# Design review: a nanobody against sporulation protein YabP

The target is the sporulation protein YabP from Bacillota.

Target sequence: MEQKKTTGHSLTLCDREKLTLTGVTDVDAFNEEEITVITDFGELTVKGELLHVEALDLECGSMQITGKVTALFYTQHREGGGLFGRLFHG

Starting nanobody, numbered sequentially along the chain: QVQLVETGGGLVQPGGSLRLSCAASGFTDVGLFIGWARQVPGKGLEWVSYISSSSYAYYQDSVKGRFTISRDNAKSTVYLQMNSLKPEDTAVYYCATGTLNLALQKASLSWGQGTQVTVSS

Backbone model:
Amino acid sequence: MEQKKTTGHSLTLCDREKLTLTGVTDVDAFNEEEITVITDFGELTVKGELLHVEALDLECGSMQITGKVTALFYTQHREGGGLFGRLFHG
Amino acid sequence: QVQLVETGGGLVQPGGSLRLSCAASGFTDVGLFIGWARQVPGKGLEWVSYISSSSYAYYQDSVKGRFTISRDNAKSTVYLQMNSLKPEDTAVYYCATGTLNLALQKASLSWGQGTQVTVSS
């Protein structure tokens, strides 16, 4: 059975202070200096200062982050417990 | 706050199947995932599987191919279909949910009471 999937992942950064994401499927880690999210196109790491998740709706894949963004990069998604594993251990 | 009610545990013979259900209610924070961990006799608690609010499923290696997690789109209910059960799957299975409090910027786990699964002849 084929399920129609929300297509795409987008990233819009305004003034290096407001980051809007679509296509977010999971959150792997977050704190004021680093937020890592999962997309179908890889893990996105957001580095910065005073990072805050202002909105998150994983059902539609939307996320809004504020703070001073210093870097954005993608890496290969690694297997593991992700956030569940982090919360589980600690 | 969040309440989780597990059902579906029981006694089954090796090679058998069981379906666990976890009904979740009372969410005030952003729901991130619902999943399962198990307490194997004589060992620590280990995670088994979880499904994100975006419906992506994740599995520990030891259960891949035998267990399937799913969620009911109309309800905050998550199912764990456990096939090809082995004696080493004997455990108390706990439902857990991860939530994010946006005001506090804090993620937390909440746990159910557990349901016993016993795989023995």

Every structure and outcome here is a prediction, and none rests on a binding measurement.

## 1. L102->I/S108->N

The candidate L102->I/S108->N scores far below its parent, the starting design. Both substitutions lie in CDR3, where L102 rests against target V53 and S108 only grazes target L87. The candidate has no reliable modelled pose, so its new contacts are unknown. Isoleucine branches closer to the backbone than leucine and asparagine is larger than serine, so either might disturb the loop.

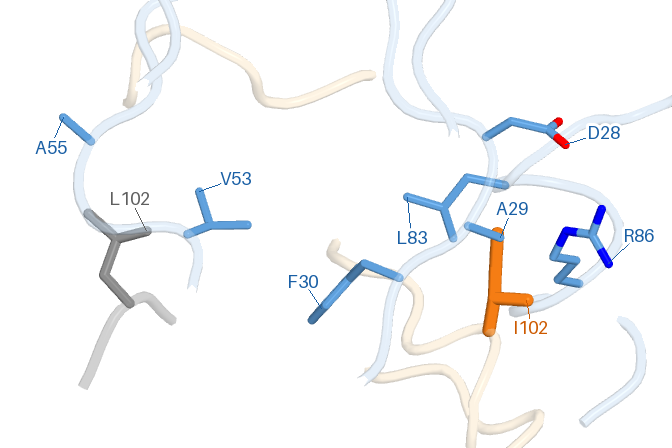
L102->I overlaid on the parent's pose near target F30, V53 and A55, with the old side chain gray, the new one orange and target residues blue. Each close-up shows one of several predicted models, with close polar atoms joined by dashes; the text goes by what most predictions agree on, which may be fewer bonds.

## 2. Y56->N/L109->K

Y56->N/L109->K is predicted to weaken binding greatly. In the parent, Y56 of CDR2 lies against target T25 and hydrogen-bonds to target D40, while L109 of CDR3 meets the target's helical F84, L87 and F88. The candidate cannot be placed with confidence. A charged lysine plausibly suits that hydrophobic cluster poorly, and asparagine may be too short to stand in for tyrosine, but the two effects cannot be separated.

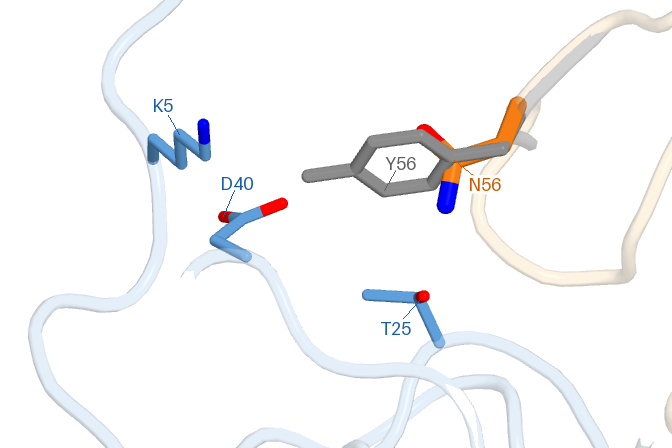
Y56->N on the parent's pose, with target K5, T25 and D40.

## 3. S54->I

With S54->I in CDR2, the nanobody is predicted to bind worse. The serine hydrogen-bonds to the backbone of target T25 and touches target T25 and L58. Isoleucine retains only the packing against T25, and the neighbouring binder S52 also loses its bond to that backbone. A small polar side chain appears to help seat this turn in a way that extra hydrophobic bulk cannot.

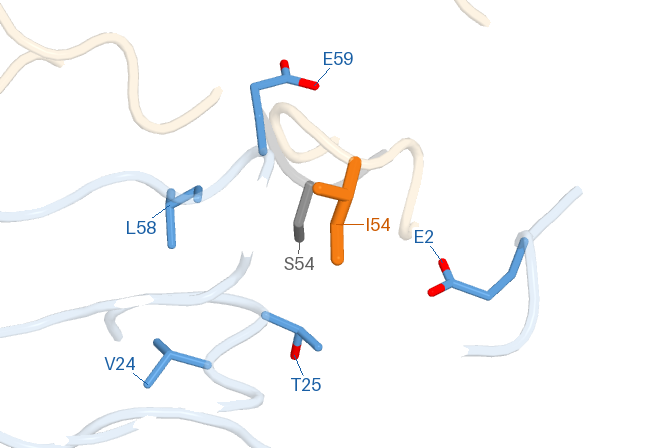
S54->I beside target V24, T25 and L58.

## 4. Y50->M/Y56->G

The CDR2 pair Y50->M/Y56->G is predicted to be severely damaging. The parent's Y50 contacts target F84, and its Y56 spans target T25 and D40. No dependable pose emerges once both rings are gone. Methionine is hydrophobic but lacks a flat aromatic face, while glycine removes the side chain and loosens the backbone; either could account for the loss.

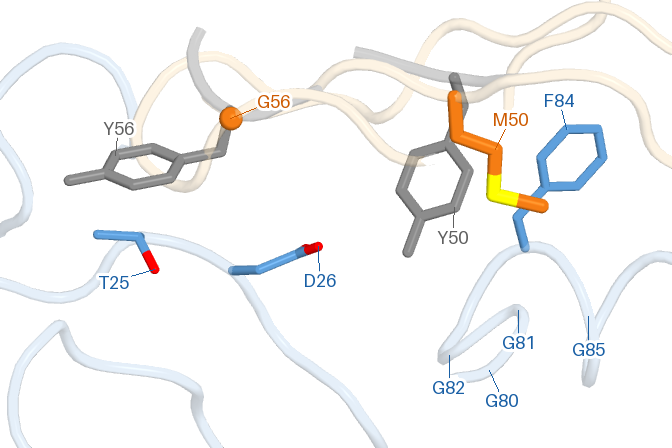
Y50->M/Y56->G overlaid on the parent's pose, with target T25, D26, G81 and F84.

## 5. L102->R

On its own, L102->R scores far below the parent. It replaces the CDR3 leucine that covers target V53 with a long, charged side chain, and the complex is no longer modelled with confidence. The likely reading is that this spot on the target strand prefers a nonpolar partner with leucine's shape.

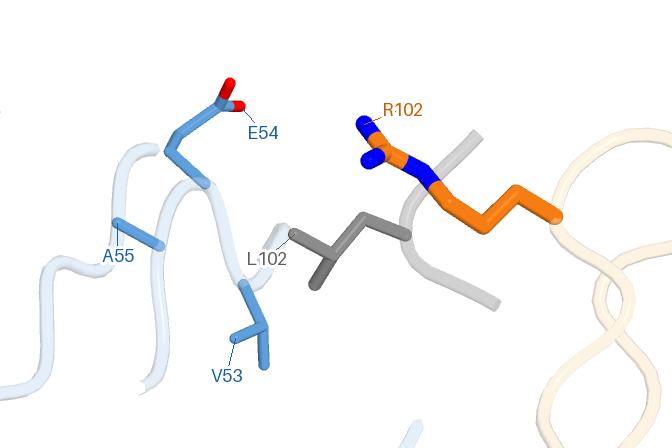
L102->R on the parent's pose, next to target V53, E54 and A55.

## 6. S53->H/Q105->V

Predicted binding is much worse with S53->H/Q105->V. In the parent, S53 of CDR2 touches target L58, while Q105 of CDR3 lies along target H52 and V53 and hydrogen-bonds to the V53 backbone. The candidate's placement is uncertain. A valine side chain cannot make that bond, and histidine may crowd the space that serine occupies, so both substitutions are suspect.

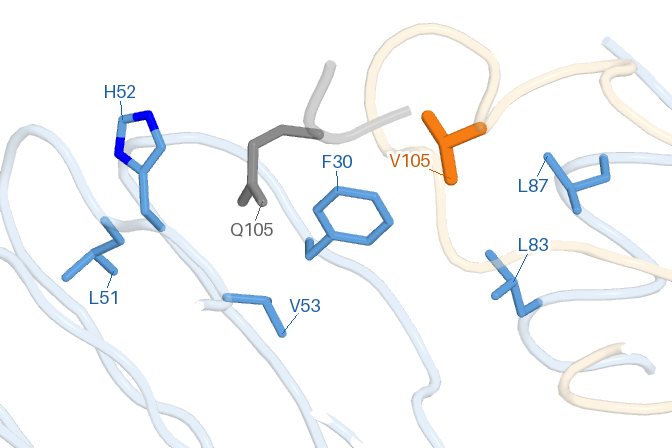
Q105->V overlaid on the parent's pose, among target F30, H52 and V53.

## 7. S108->D

The single CDR3 substitution S108->D is predicted to be highly damaging. The serine makes only a glancing contact with target L87, and the candidate yields no trustworthy pose, so the contacts do not explain a loss this large. A negative charge near the hydrophobic helix, or a change in loop shape, may be responsible.

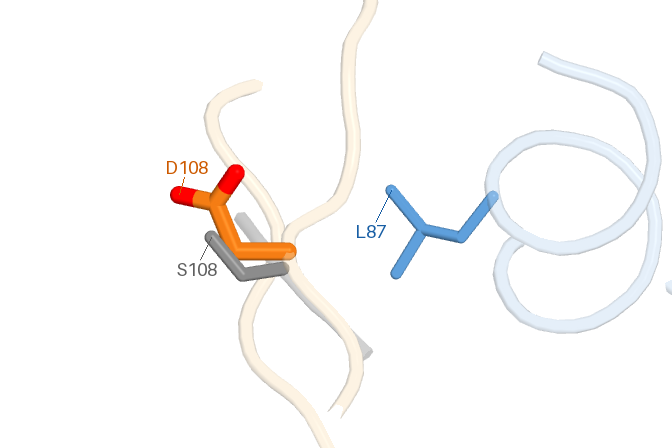
S108->D on the parent's pose, near target L87.

## 8. S54->Y/Y58->F

S54->Y/Y58->F, both in CDR2, scores below the parent. Like isoleucine before it, tyrosine at binder position 54 still touches target T25 but gives up the backbone hydrogen bond and the contact with target L58. Phenylalanine at binder position 58 loses the bond to target D26 and finds no lasting contact in exchange. Each substitution thus removes a polar link, and both may contribute.

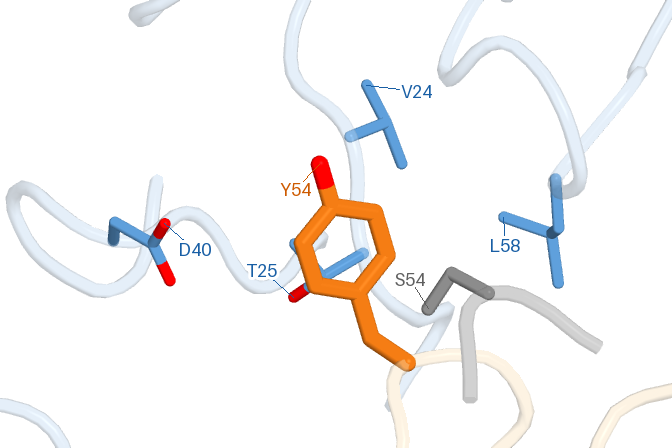
S54->Y with target T25, D40 and L58.

## 9. L32->Y

In CDR1, L32->Y is predicted to weaken binding sharply. The parent's leucine leans on L58 in a target loop, whereas the tyrosine candidate has no well-defined binding mode. The larger, more rigid ring may not fit where leucine does. The starting design remains the parent.

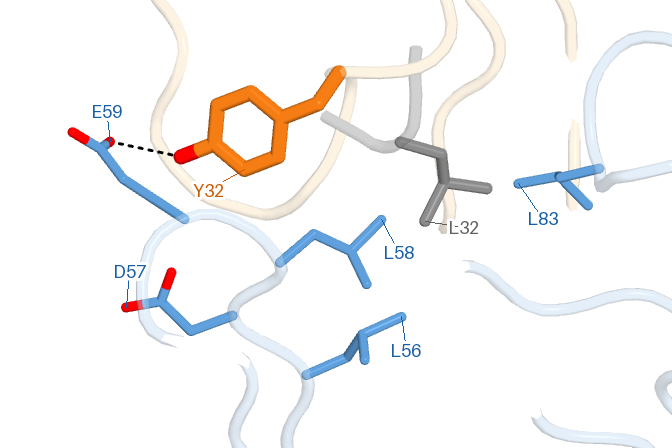
L32->Y overlaid on the parent's pose, near target L56, L58 and L83.

## 10. S52->N/A107->V

S52->N/A107->V is predicted to be advantageous, and this candidate becomes the parent. In CDR2, N52 keeps serine's hydrogen bond to the backbone of target T25 and adds one to target D26. In CDR3, V107 stays against target F30 but loses alanine's contact with target L87.

Elsewhere, binder S54 gains a bond to the backbone of target L58 and binder L102 reaches target E54, while binder L109 leaves target F88. The longer amide may bridge the target strand better, and valine may fill more space beside F30, but neither substitution is tested alone.

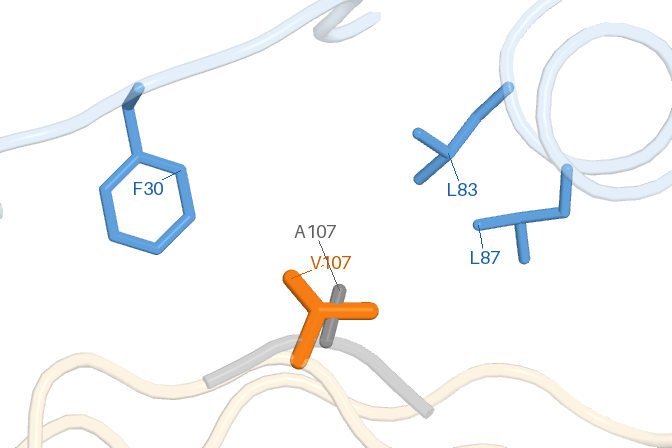
A107->V with target F30, L83 and L87.

## 11. F33->Y/T99->Y

Against the new parent, F33->Y/T99->Y is predicted to bind much worse. F33 of CDR1 sits against target L83 and F84; tyrosine keeps both contacts and adds packing and a hydrogen bond with target D26. Binder Y58 also gains a contact with target G80. Position 99 in CDR3 has no persistent target contact as either threonine or tyrosine.

These apparent gains do not explain the result. Burying a hydroxyl, or fitting a bulky ring into CDR3, may carry a hidden cost.

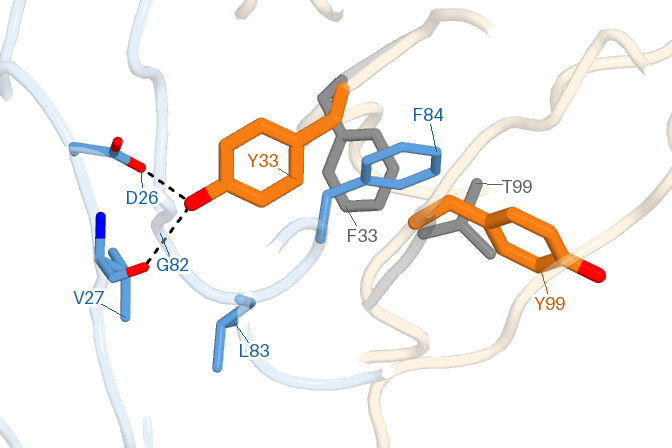
F33->Y/T99->Y with target D26, L83 and F84.

## 12. F33->Y/G98->L

The combination F33->Y/G98->L scores far below the parent. Binder Y33 hydrogen-bonds to target D26 and the V27 backbone, and touches target D26 and F84 but no longer L83. In CDR3, L98 reaches target L83, F84 and L87, where glycine has no stable contact, and Q105 picks up target F30.

In exchange, binder W47 loses target F84, binder N52 loses its bond to target D26, and binder L102 loses target E54. The new side chains seem to displace existing interactions as they form their own.

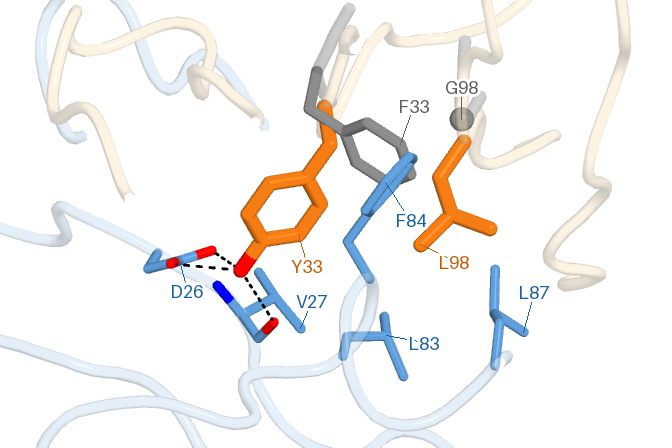
F33->Y/G98->L among target D26, V27, L83, F84 and L87.

## 13. G98->L

Taken alone, G98->L is predicted to be strongly damaging. Here the leucine merely brushes target L83 and L87, while binder Y56 loses its bond to target D40 and binder L109 comes away from target F84. Glycine may supply room or a backbone conformation that CDR3 needs. This substitution could account for the previous candidate's decline, although that does not clear F33->Y.

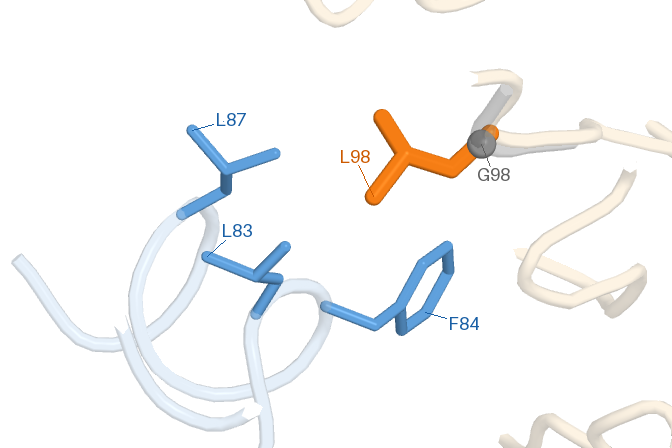
G98->L beside target L83, F84 and L87.

## 14. L32->Q/G35->L

Together, L32->Q/G35->L in CDR1 are predicted to weaken binding greatly. In the parent, L32 only skims target L56, L58 and L83, and G35 lies at the edge of contact with target F84. The candidate has no convincing pose. Glutamine brings a polar group into nonpolar surroundings, and leucine may take up space needed by F84, though such light contacts leave the cause open.

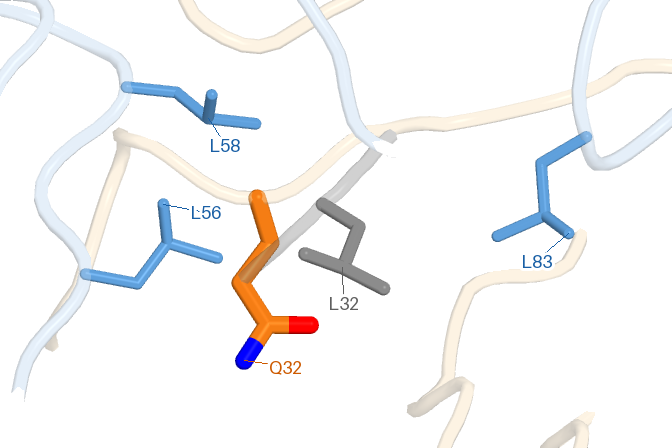
L32->Q on the parent's pose, with target L56, L58 and L83.

## 15. Y58->Q

Y58->Q in CDR2 is predicted to strengthen binding greatly, and it is carried forward alongside N52 and V107. The tyrosine hydrogen-bonds to target D26. Glutamine instead engages a target loop, lying against E79 and G81 and bonding to the backbone of G80 and G81. Glycines leave their backbone accessible, which probably suits a flexible amide able to both donate and accept hydrogen bonds.

Target D26 gains a new partner in binder Y50, which now touches and bonds to it while releasing its bond to the backbone of target G81. Binder N52 takes over the contact with target L58 from S53, and binder S54 stops packing against target T25. The benefit may come from this wider rearrangement as well as from glutamine's own bonds.

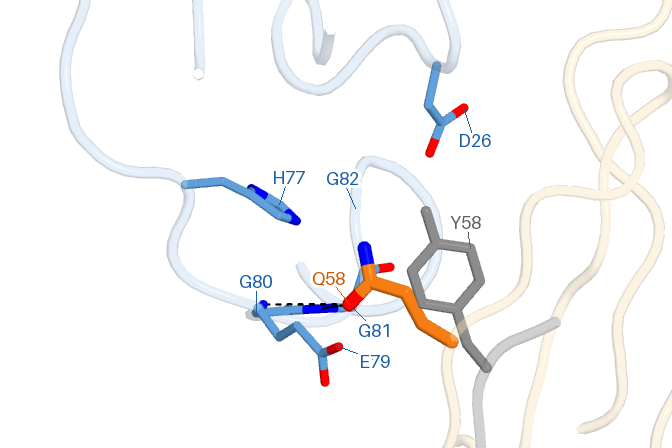
Y58->Q with target D26, E79, G80 and G81.

## 16. Y50->R/L102->S

The candidate Y50->R/L102->S scores far below the updated parent. Binder Y50 by now bonds to target D26 and fits against target D26, G81, G82 and F84, while binder L102 covers target V53. No reliable complex is predicted after the change. Arginine could in principle pair with D26 but may replace the ring's packing poorly, and serine offers V53 little nonpolar surface. Their shares of the loss are unknown.

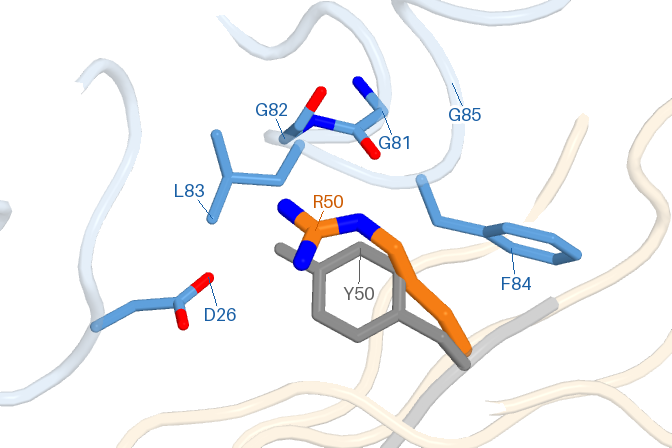
Y50->R overlaid on the parent's pose, near target D26, G81, G82 and F84.

## 17. F33->N

With F33->N, the nanobody is predicted to bind far worse. The parent's CDR1 phenylalanine meets target F84, and the asparagine candidate cannot be positioned confidently. A small polar amide is probably a poor partner for that aromatic ring. Both candidates carrying tyrosine here also fare badly, which is consistent with a preference for phenylalanine, although each has a second substitution.

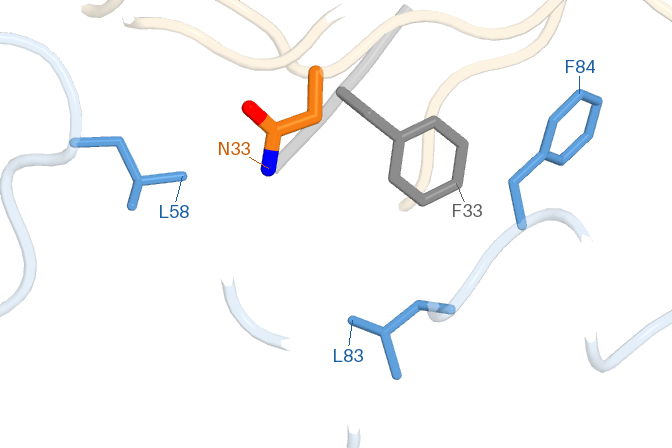
F33->N on the parent's pose, with target L58, L83 and F84.

## The final design and what the target favors

The best design overall is candidate 15, which carries S52->N/Y58->Q/A107->V. It scores far above the starting design, and its interface is predicted with confidence.

Final sequence: QVQLVETGGGLVQPGGSLRLSCAASGFTDVGLFIGWARQVPGKGLEWVSYINSSSYAQYQDSVKGRFTISRDNAKSTVYLQMNSLKPEDTAVYYCATGTLNLALQKVSLSWGQGTQVTVSS

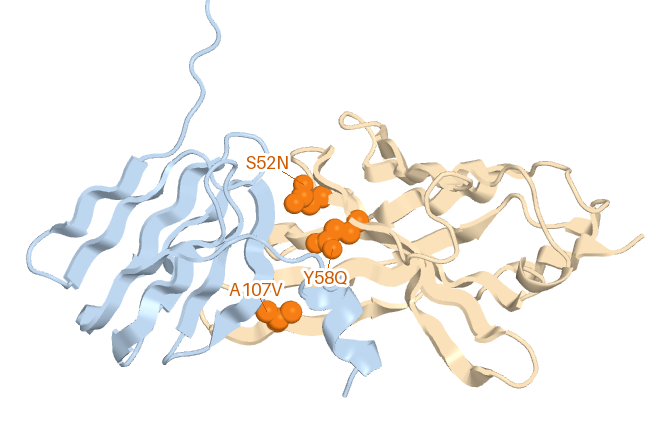
The whole final complex, with the target pale blue, the binder pale orange and the side chains of S52->N/Y58->Q/A107->V as orange spheres.

The predictions favor hydrophobic cover for the target's helical F84, L87 and F88. Binder F33, Y50, A96 and L109 provide it, together with the framework residues A37, L45, W47 and W111, which no candidate varies. A second nonpolar patch, target F30 and V53, is met by binder L100, L102 and V107, with the Q105 amide bonding to the strand's backbone.

Around target T25, D26 and the E79 to G81 loop, the predictions favor neutral hydrogen-bonding side chains in CDR2: asparagine at 52, a small serine at 54, tyrosines at 50 and 56, and glutamine at 58. That glutamine is the only gain traced to a single substitution.

The predictions disfavor charge at binder positions 102 and 108, and possibly 109, as well as added bulk at 32, 54 and 98 and a small polar residue at 33. They also favor keeping G98 and S108, which contribute little direct contact yet are costly to replace with the residues tried.